# Nanobody edits against a beta-hydroxyacyl-ACP dehydratase

The target is a beta-hydroxyacyl-ACP dehydratase from Chromatiaceae.

Target sequence: MTQQASIKIPADHPAFTGHFPGRPILPGVVLLDEAARCIAGALSLGPEPLWEISRLKFLRPALPGDQLDLRWSTTAAGDIRFRIERAGEALAEGVLRDATP

Starting nanobody, numbered sequentially along the chain: QVQLVESGGGLVQPGRSLRLSCAASGYNFSNSIMAWYRQAPGKQRELVASIFSEDDPEYADSVKGRFTISRDNGKNTVYLQMNSLKPEDTAVYYCNVVIRWYWGQGTQVTVSS

Predicted structure:
């Protein structure tokens, strides 16, 4: 079953302060953190899942003010396949697993 | 439990190099994103570099071309090679497992003449 959520990247996101004069971009690891928090919330996981990552690609950077679409599905084996898009263009994709004991 | 231990910091003159190491345990290191952050006095902690695989490291603009992140999954260790050090690189450097926010204790890097 494929699930969806929206992620808004505020123009004043703390990750932009002091790091990217002239051409602010969101670091890929911050984008992943936003997505993982969304997924954890939707699946009612605890506040700090122990994530394992078996696949990850950052294809395009997120920018201030972006409205992103997050899609994910859980396989029978318990892997979470996800994809983040901006207007149909992929920004990131990968596979997560909650390895919390 | 997750443990991260940074080492390799010290006092160096501008233009010199240091290599930081972070030894990790208590989780599946190979299936994680590892990152280096730094915090200078009076400033917020900032991302320096991150790595999932050798093909996709990410760097802050202020360190691109000077710093190199790498990892050795056989030793559960992530490294930060810091070349052409400047006084503005002075900070405590922290190792981090991304999206779990586990942090090491930090290692001090001081760059001064």
């Amino acid at each position: 079953m494929t699930q969806q959520a929206s992620i808004k990247i505020p123009a004043d996101h703390p990750a932009f302060t002091g790091h990217f004069p002239g051409r602010p971009i969101l670091p890929g690891v911050v984008l992943l953190d936003e997505a993982a928090r969304c997924i954890a919330g939707a699946l009612s996981l605890g506040p700090e899942p122990l994530w394992e990552i078996s696949r990850l690609k950052f294809l395009r950077p997120a920018l201030p003010g972006d409205q992103l679409d997050l899609r994910w599905s859980t396989t029978a084996a318990g892997d979470i396949r996800f994809r983040i898009e901006r207007a149909g263009e992929a920004l990131a994709e990968g596979v997560l697993r909650d390895a919390t004991p | 439990q997750v443990q991260l231990v940074e080492s390799g910091g010290g006092l160096v003159q501008p233009g010199r190099s240091l290599r930081l190491s972070c030894a990790a345990s208590g989780y599946n290191f190979s299936n994680s994103i590892m990152a280096w952050y730094r915090q200078a006095p009076g400033k917020q902690r900032e991302l320096v570099a991150s790595i999932f695989s050798e093909d996709d490291p990410e760097y802050a603009d202020s360190v691109k071309g000077r710093f190199t992140i790498s990892r050795d999954n056989g030793k559960n260790t992530v490294y930060l090679q810091m070349n052409s050090l400047k006084p503005e690189d002075t900070a405590v450097y922290y190792c981090n497992v991304v999206i779990r926010w586990y942090w090491g204790q930090g290692t001090q890097v001081t760059v001064s003449s």

All structures and binding changes described here are computational predictions, not measurements.

## 1. N28D+I33Y+I99T

Against the target, N28D+I33Y+I99T makes for a much worse predicted binder. In the starting design, N28 of CDR1 rests on target E52, and I33 meets target V29, L32, I53 and L56. I99 of CDR3 lies against target L32, D33 and W51. The variant cannot be placed reliably. Charge repulsion, crowding and lost hydrophobic contact are all plausible, but cannot be separated. The starting design remains the parent for further edits.

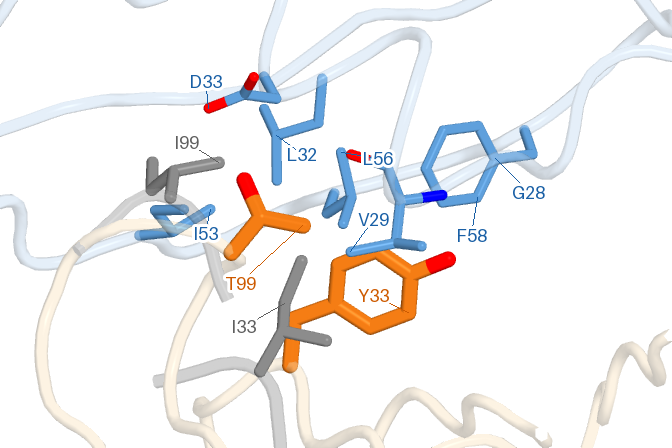
I33Y and I99T near target V29, L32, I53 and L56, with old side chains gray, new ones orange and target residues blue. In every panel, a dashed line is a polar contact in that particular model; a bond that most other predictions lack is treated as absent in the text.

## 2. F52L

The F52L variant is scored against the parent, and its predicted binding is judged far worse. Binder F52, in CDR2, lays its ring on I53 and L56 of a target strand. With leucine, no dependable binding mode emerges, suggesting that hydrophobicity alone cannot replace the broad aromatic surface. F52 stays.

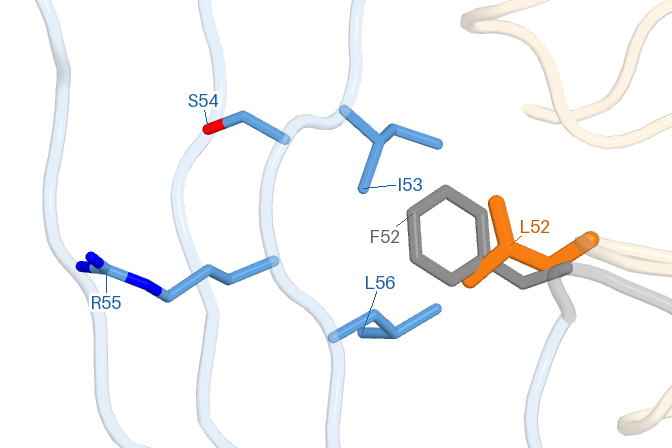
F52L beside target I53, S54, R55 and L56.

## 3. E58V

E58V, applied to the parent, yields a much looser predicted binder. E58 of CDR2 hydrogen bonds to the backbone of target G28, in a helix. A valine side chain cannot make this bond, which may explain why the variant's placement is uncertain. The edit is dropped.

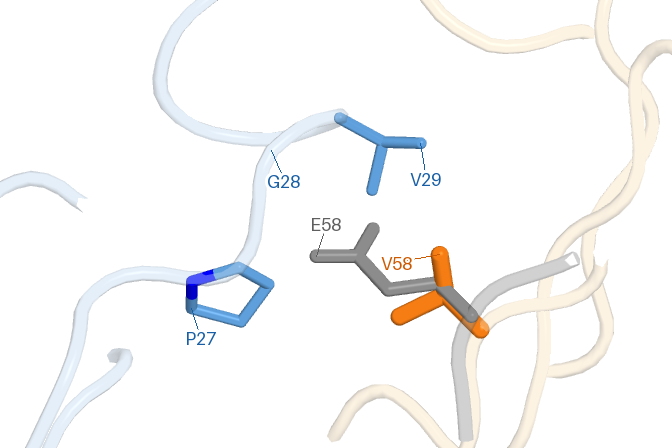
E58V near target P27, G28 and V29.

## 4. N31Y

N31Y is expected to improve binding. N31 of CDR1 contacts target E52 and I53 and forms a main-chain hydrogen bond with the latter. Tyrosine preserves these interactions and extends to target S54, so its ring may cover the strand more fully. Elsewhere, binder I99 gains contact with target I53, while binder I33 loses target V29. The variant becomes the parent.

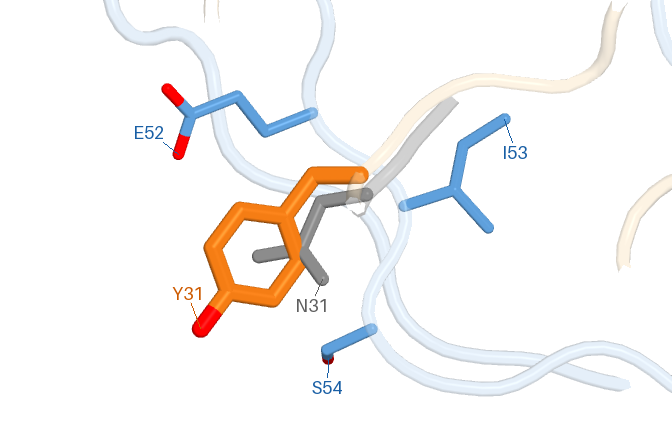
N31Y alongside target E52, I53 and S54.

## 5. Y31K+E58G+I99K

Against the target, Y31K+E58G+I99K makes for a far poorer binder in the model, with no trustworthy pose. The edits remove the binder's ring at 31 and the glutamate that touches target P27 and bonds to G28. They also put a charge where I99 meets a largely hydrophobic patch of target L32, D33, A36, W51 and I53. Any of these could contribute, and none is kept.

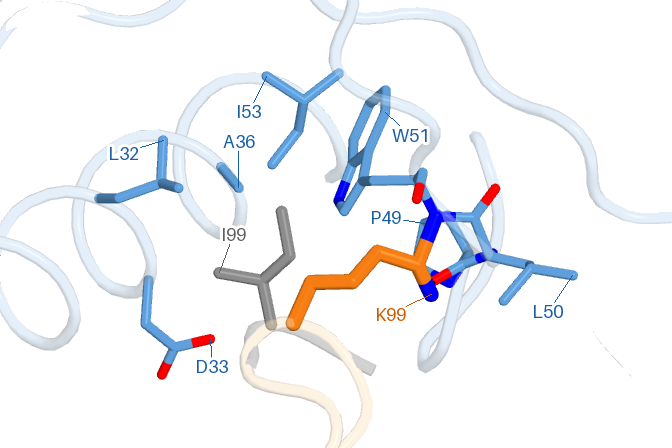
I99K among target L32, D33, A36, W51 and I53.

## 6. S50E+D56W+W101A

The S50E+D56W+W101A variant is compared with the parent, and its computed binding is much worse. In CDR2, S50 sits against target V29 and D56 grazes target F58, while W101 of CDR3 contacts target D33 and R37. The variant has no reliable placement. Glutamate may be too large and charged to lie beside the target's valine, but the edits are not tested singly. The parent stands.

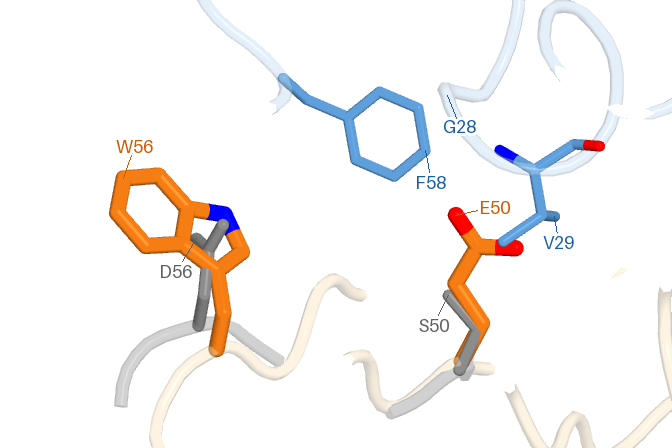
D56W and S50E, overlaid on the parent's pose, near target G28, V29 and F58.

## 7. I99L

I99L, applied to the parent, yields a much tighter predicted binder. Leucine touches the same target residues as isoleucine: L32, D33, A36, W51 and I53. The only contact change is that binder W101 leaves target D33, which does not explain the gain. Leucine branches farther from the backbone and may fit this patch between helix and strand more comfortably. I99L is carried forward.

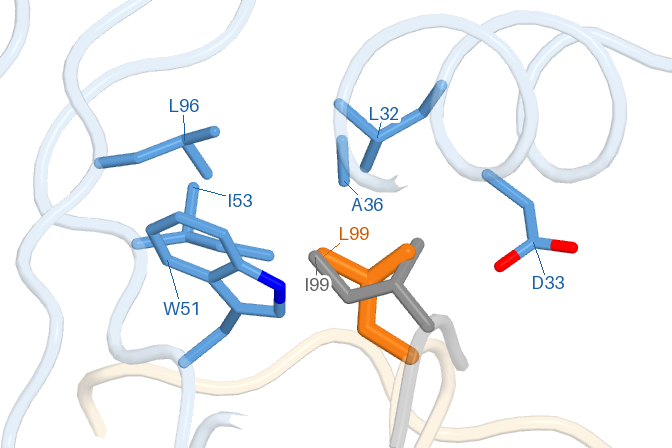
I99L among target L32, D33, A36, W51, I53 and L96.

## 8. D56N

D56N is expected to leave binding essentially as it is. Both aspartate and asparagine at this CDR2 position only brush target F58, so the charge appears to matter little. The parent keeps D56.

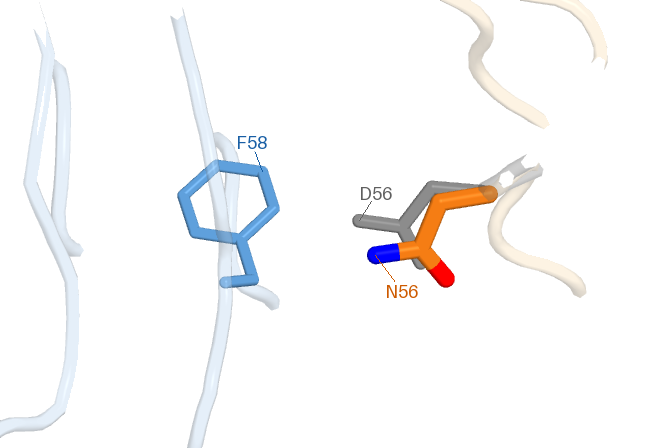
D56N near target F58.

## 9. V98G

Against the target, V98G makes for a much weaker predicted binder. V98 of CDR3 rests on target V29, whereas glycine only skims target P49 and L50 in a shifted pose. Binder Y27 and S50 gain contacts with target L50 and V29, respectively, and binder R100 trades target L50 for a salt bridge with D33. Binder F52 loses target R55, and binder L99 loses target A36. Valine probably helps hold the loop in position, and it is retained.

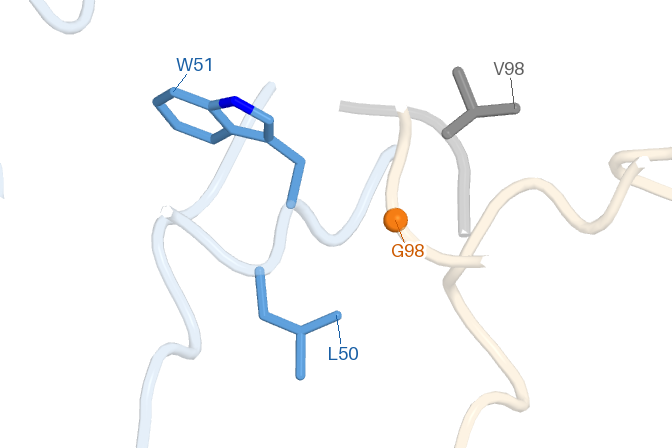
V98G near target L50 and W51, with the parent overlaid on the new pose.

## 10. Y31W+V98M+R100N

The Y31W+V98M+R100N variant is scored against the parent, and its modelled binding is judged worse. Binder W31 keeps the tyrosine's contacts, and M98 still meets target V29, as does binder S50. In CDR3, N100 retains the arginine's contact with target L50, adds W51 and hydrogen bonds to the W51 backbone. These preserved and added contacts do not account for the decline. The edits are discarded.

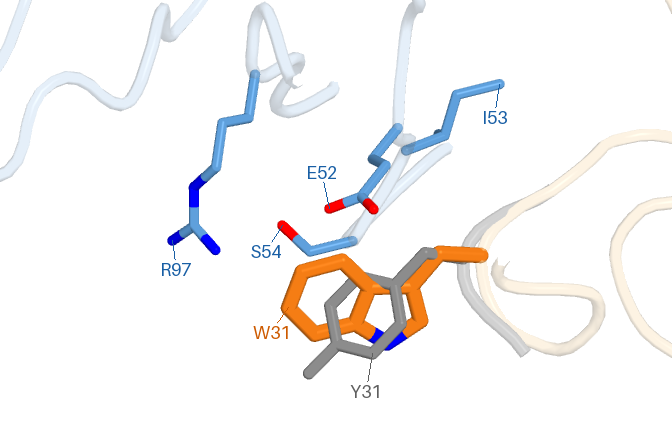
Y31W near target E52, I53, S54 and R97.

## 11. N28E+Y31M+I33K

N28E+Y31M+I33K, applied to the parent, yields a far looser predicted binder whose pose is uncertain. Binder N28 hydrogen bonds to target E52, where glutamate would bring like charges together. Methionine removes the binder's ring from the target strand, and lysine puts a charge where I33 meets target V29, I53 and L56. No single edit can be blamed, and CDR1 stays unchanged.

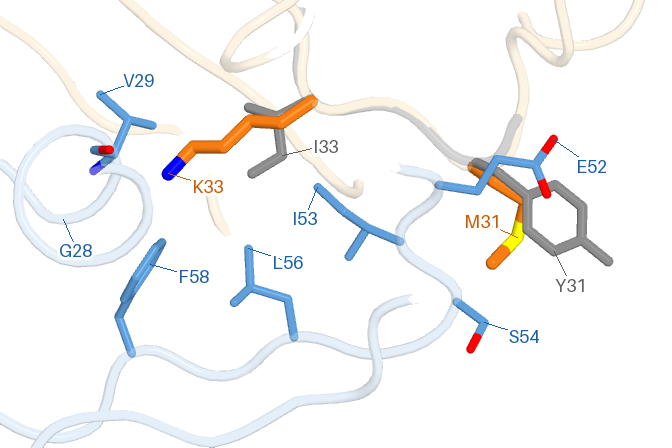
Y31M and I33K, overlaid on the parent's pose, near target V29, E52, I53 and L56.

## 12. F52L

F52L, now in a parent carrying Y31 and L99, is expected to weaken binding greatly. Binder F52 spans target I53, R55 and L56, whereas leucine reaches only I53. Reduced coverage of the strand is the likely cost, and the edit is not adopted.

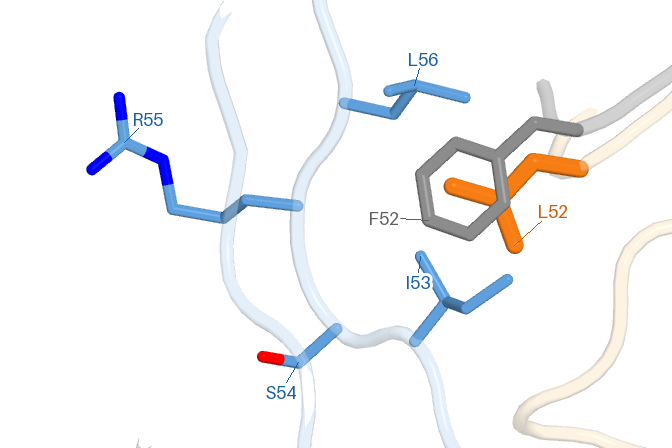
F52L next to target I53, S54, R55 and L56.

## 13. Y31N+S50R+L99G

Against the target, Y31N+S50R+L99G makes for a much worse predicted binder, and the complex cannot be modelled with confidence. Y31N reverses the favorable edit of step 4. S50R places a long, charged side chain near target V29, and L99G removes the one that meets target L32, A36 and W51. Each could plausibly hurt, and the parent is retained.

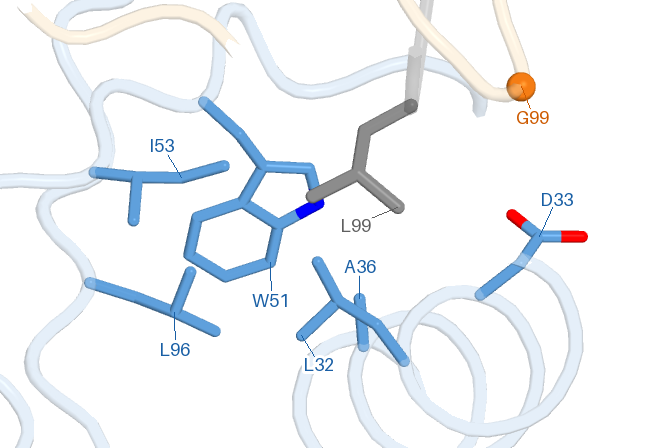
L99G, overlaid on the parent's pose, near target L32, A36, W51 and I53.

## 14. S30D+W101N+Y102A

The S30D+W101N+Y102A variant is set against the parent, and its predicted binding is judged better. S30 of CDR1 and Y102 of CDR3 only graze target I53 and L50, respectively, and their replacements make no persistent contact. Binder W101 rests on target E48 and hydrogen bonds to it, while asparagine scarcely reaches it. Contacts thus diminish and leave the improvement unexplained. All three edits pass into the new parent, with none individually credited.

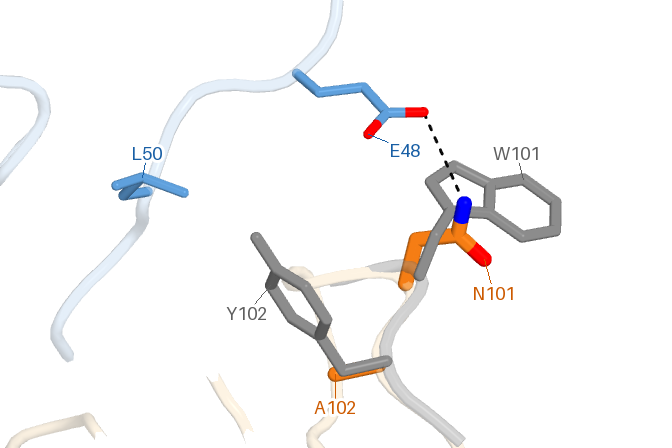
W101N and Y102A near target E48 and L50.

## 15. F52L

F52L, applied to this new parent, yields a looser predicted binder. Binder F52 here covers target I53, S54, R55 and L56, and leucine keeps all but S54. The penalty is milder than in steps 2 and 12, but again suggests that the ring fits the strand better. F52 remains.

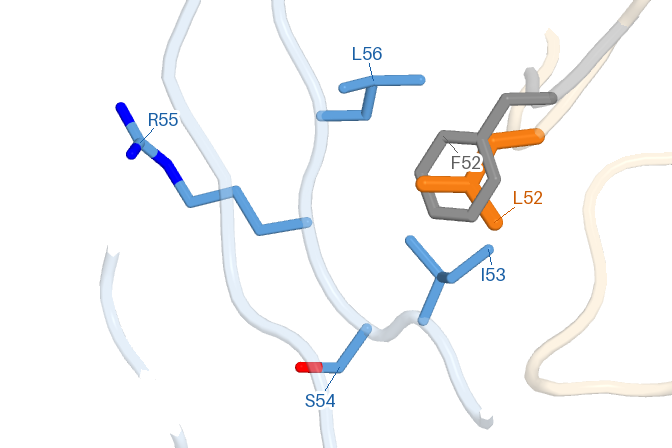
F52L against target I53, S54, R55 and L56.

## 16. Y31R

Y31R is expected to leave binding about the same. In this parent, binder Y31 lies on target E52 and forms the main-chain bond with target I53. Arginine keeps both, adds packing against I53 and makes a salt bridge with E52. The exposed ion pair may only offset the loss of the ring and the cost of displacing water. Y31 is kept.

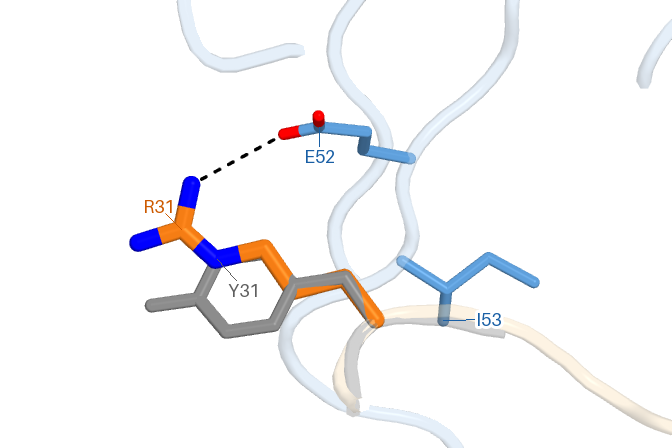
Y31R beside target E52 and I53.

## 17. S32I

Against the target, S32I makes for a practically unchanged predicted binder. S32 of CDR1 makes marginal contact with target I53, and isoleucine makes none that lasts. The added hydrophobic surface apparently finds no partner, and the parent stands.

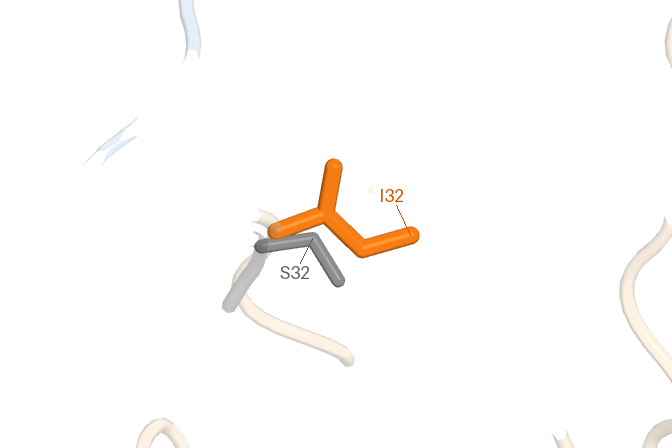
S32I, with no target residue close enough to be drawn.

## 18. F52N

The F52N variant is scored against the parent, and its computed binding is far worse. The binder's ring covers target I53 through L56, but asparagine only brushes L56. Binder S53 and E54 gain hydrogen bonds to the backbones of target I53 and R55, respectively, yet these seem unable to replace the aromatic packing. The edit is dropped.

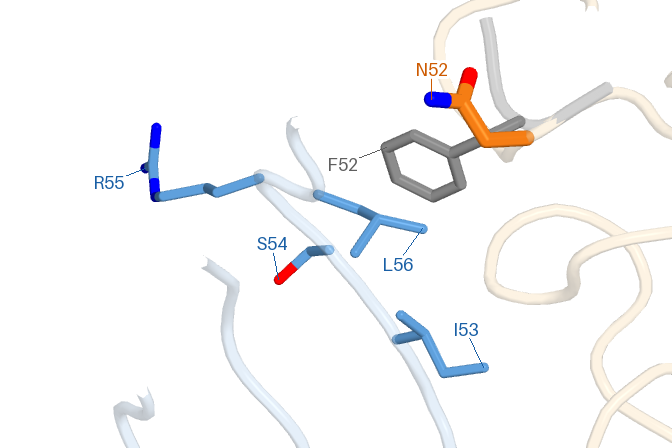
F52N near target I53, S54, R55 and L56.

## 19. Y31R+S32I+F52L

Y31R+S32I+F52L, applied to the parent, yields a much looser predicted binder. Binder R31 keeps the contact with target E52 and the main-chain bond to I53, but lacks the salt bridge of step 16. Binder I32 has no stable contact, and L52 leaves target I53 through L56 for G28, V29 and F58. F52L is the likeliest contributor, being the only edit unfavorable alone, although the combination fares worse than it does singly in this parent. None is kept.

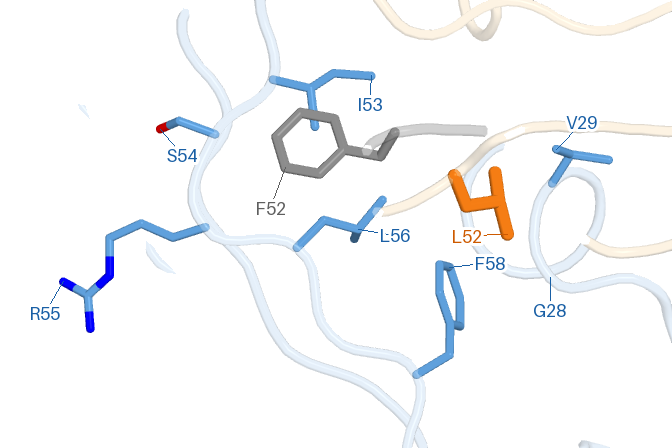
F52L near target G28, V29, I53, L56 and F58.

## Final design and the target's preferences

The best design comes from step 14 and carries S30D+N31Y+I99L+W101N+Y102A. It is predicted to bind far better than the starting nanobody, through a confidently modelled interface.

Final sequence: QVQLVESGGGLVQPGRSLRLSCAASGYNFDYSIMAWYRQAPGKQRELVASIFSEDDPEYADSVKGRFTISRDNGKNTVYLQMNSLKPEDTAVYYCNVVLRNAWGQGTQVTVSS

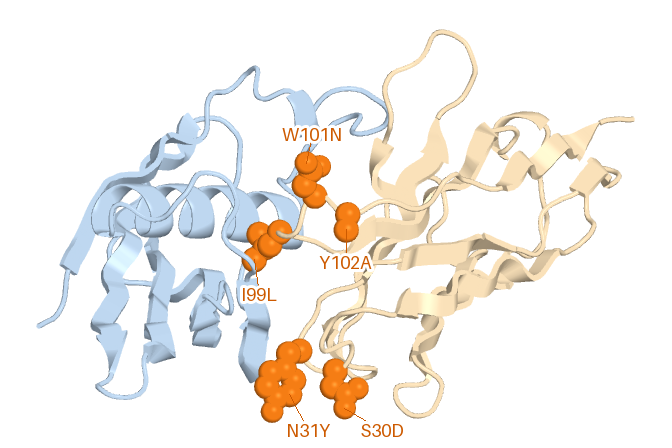
The whole final complex, with the target pale blue, the binder pale orange and side chains that differ from the start as orange spheres.

The predictions favor a binder that covers both the target strand from W51 to L56 and the neighboring helical residues from G28 to A36. On the strand, binder position 52 does best with the phenylalanine ring, ahead of leucine or asparagine. Binder position 31 pairs with the backbone of target I53 and favors tyrosine over asparagine, with arginine about equal to tyrosine. Binder N28 bonds to target E52 and I33 meets target I53 and L56, though neither is edited alone.

On the helical side, the predictions favor leucine at binder position 99 for the patch around target L32, A36 and W51, valine at 98 against target V29, and glutamate at 58 to bond with the G28 backbone. Framework L47 adds hydrophobic contact with target P27 and V29, and binder R100 rests on target L50.

The clearest changes to avoid are shrinking binder F52 or V98 and replacing E58 with a nonpolar side chain such as valine. Charges at binder positions 33, 50 and 99 also look unfavorable, but appear only in combined edits. Peripheral binder positions 30, 32, 56, 101 and 102 tolerate some substitution. Throughout, the predictions appear to reward a good fit at the central positions more than added hydrogen bonds or salt bridges.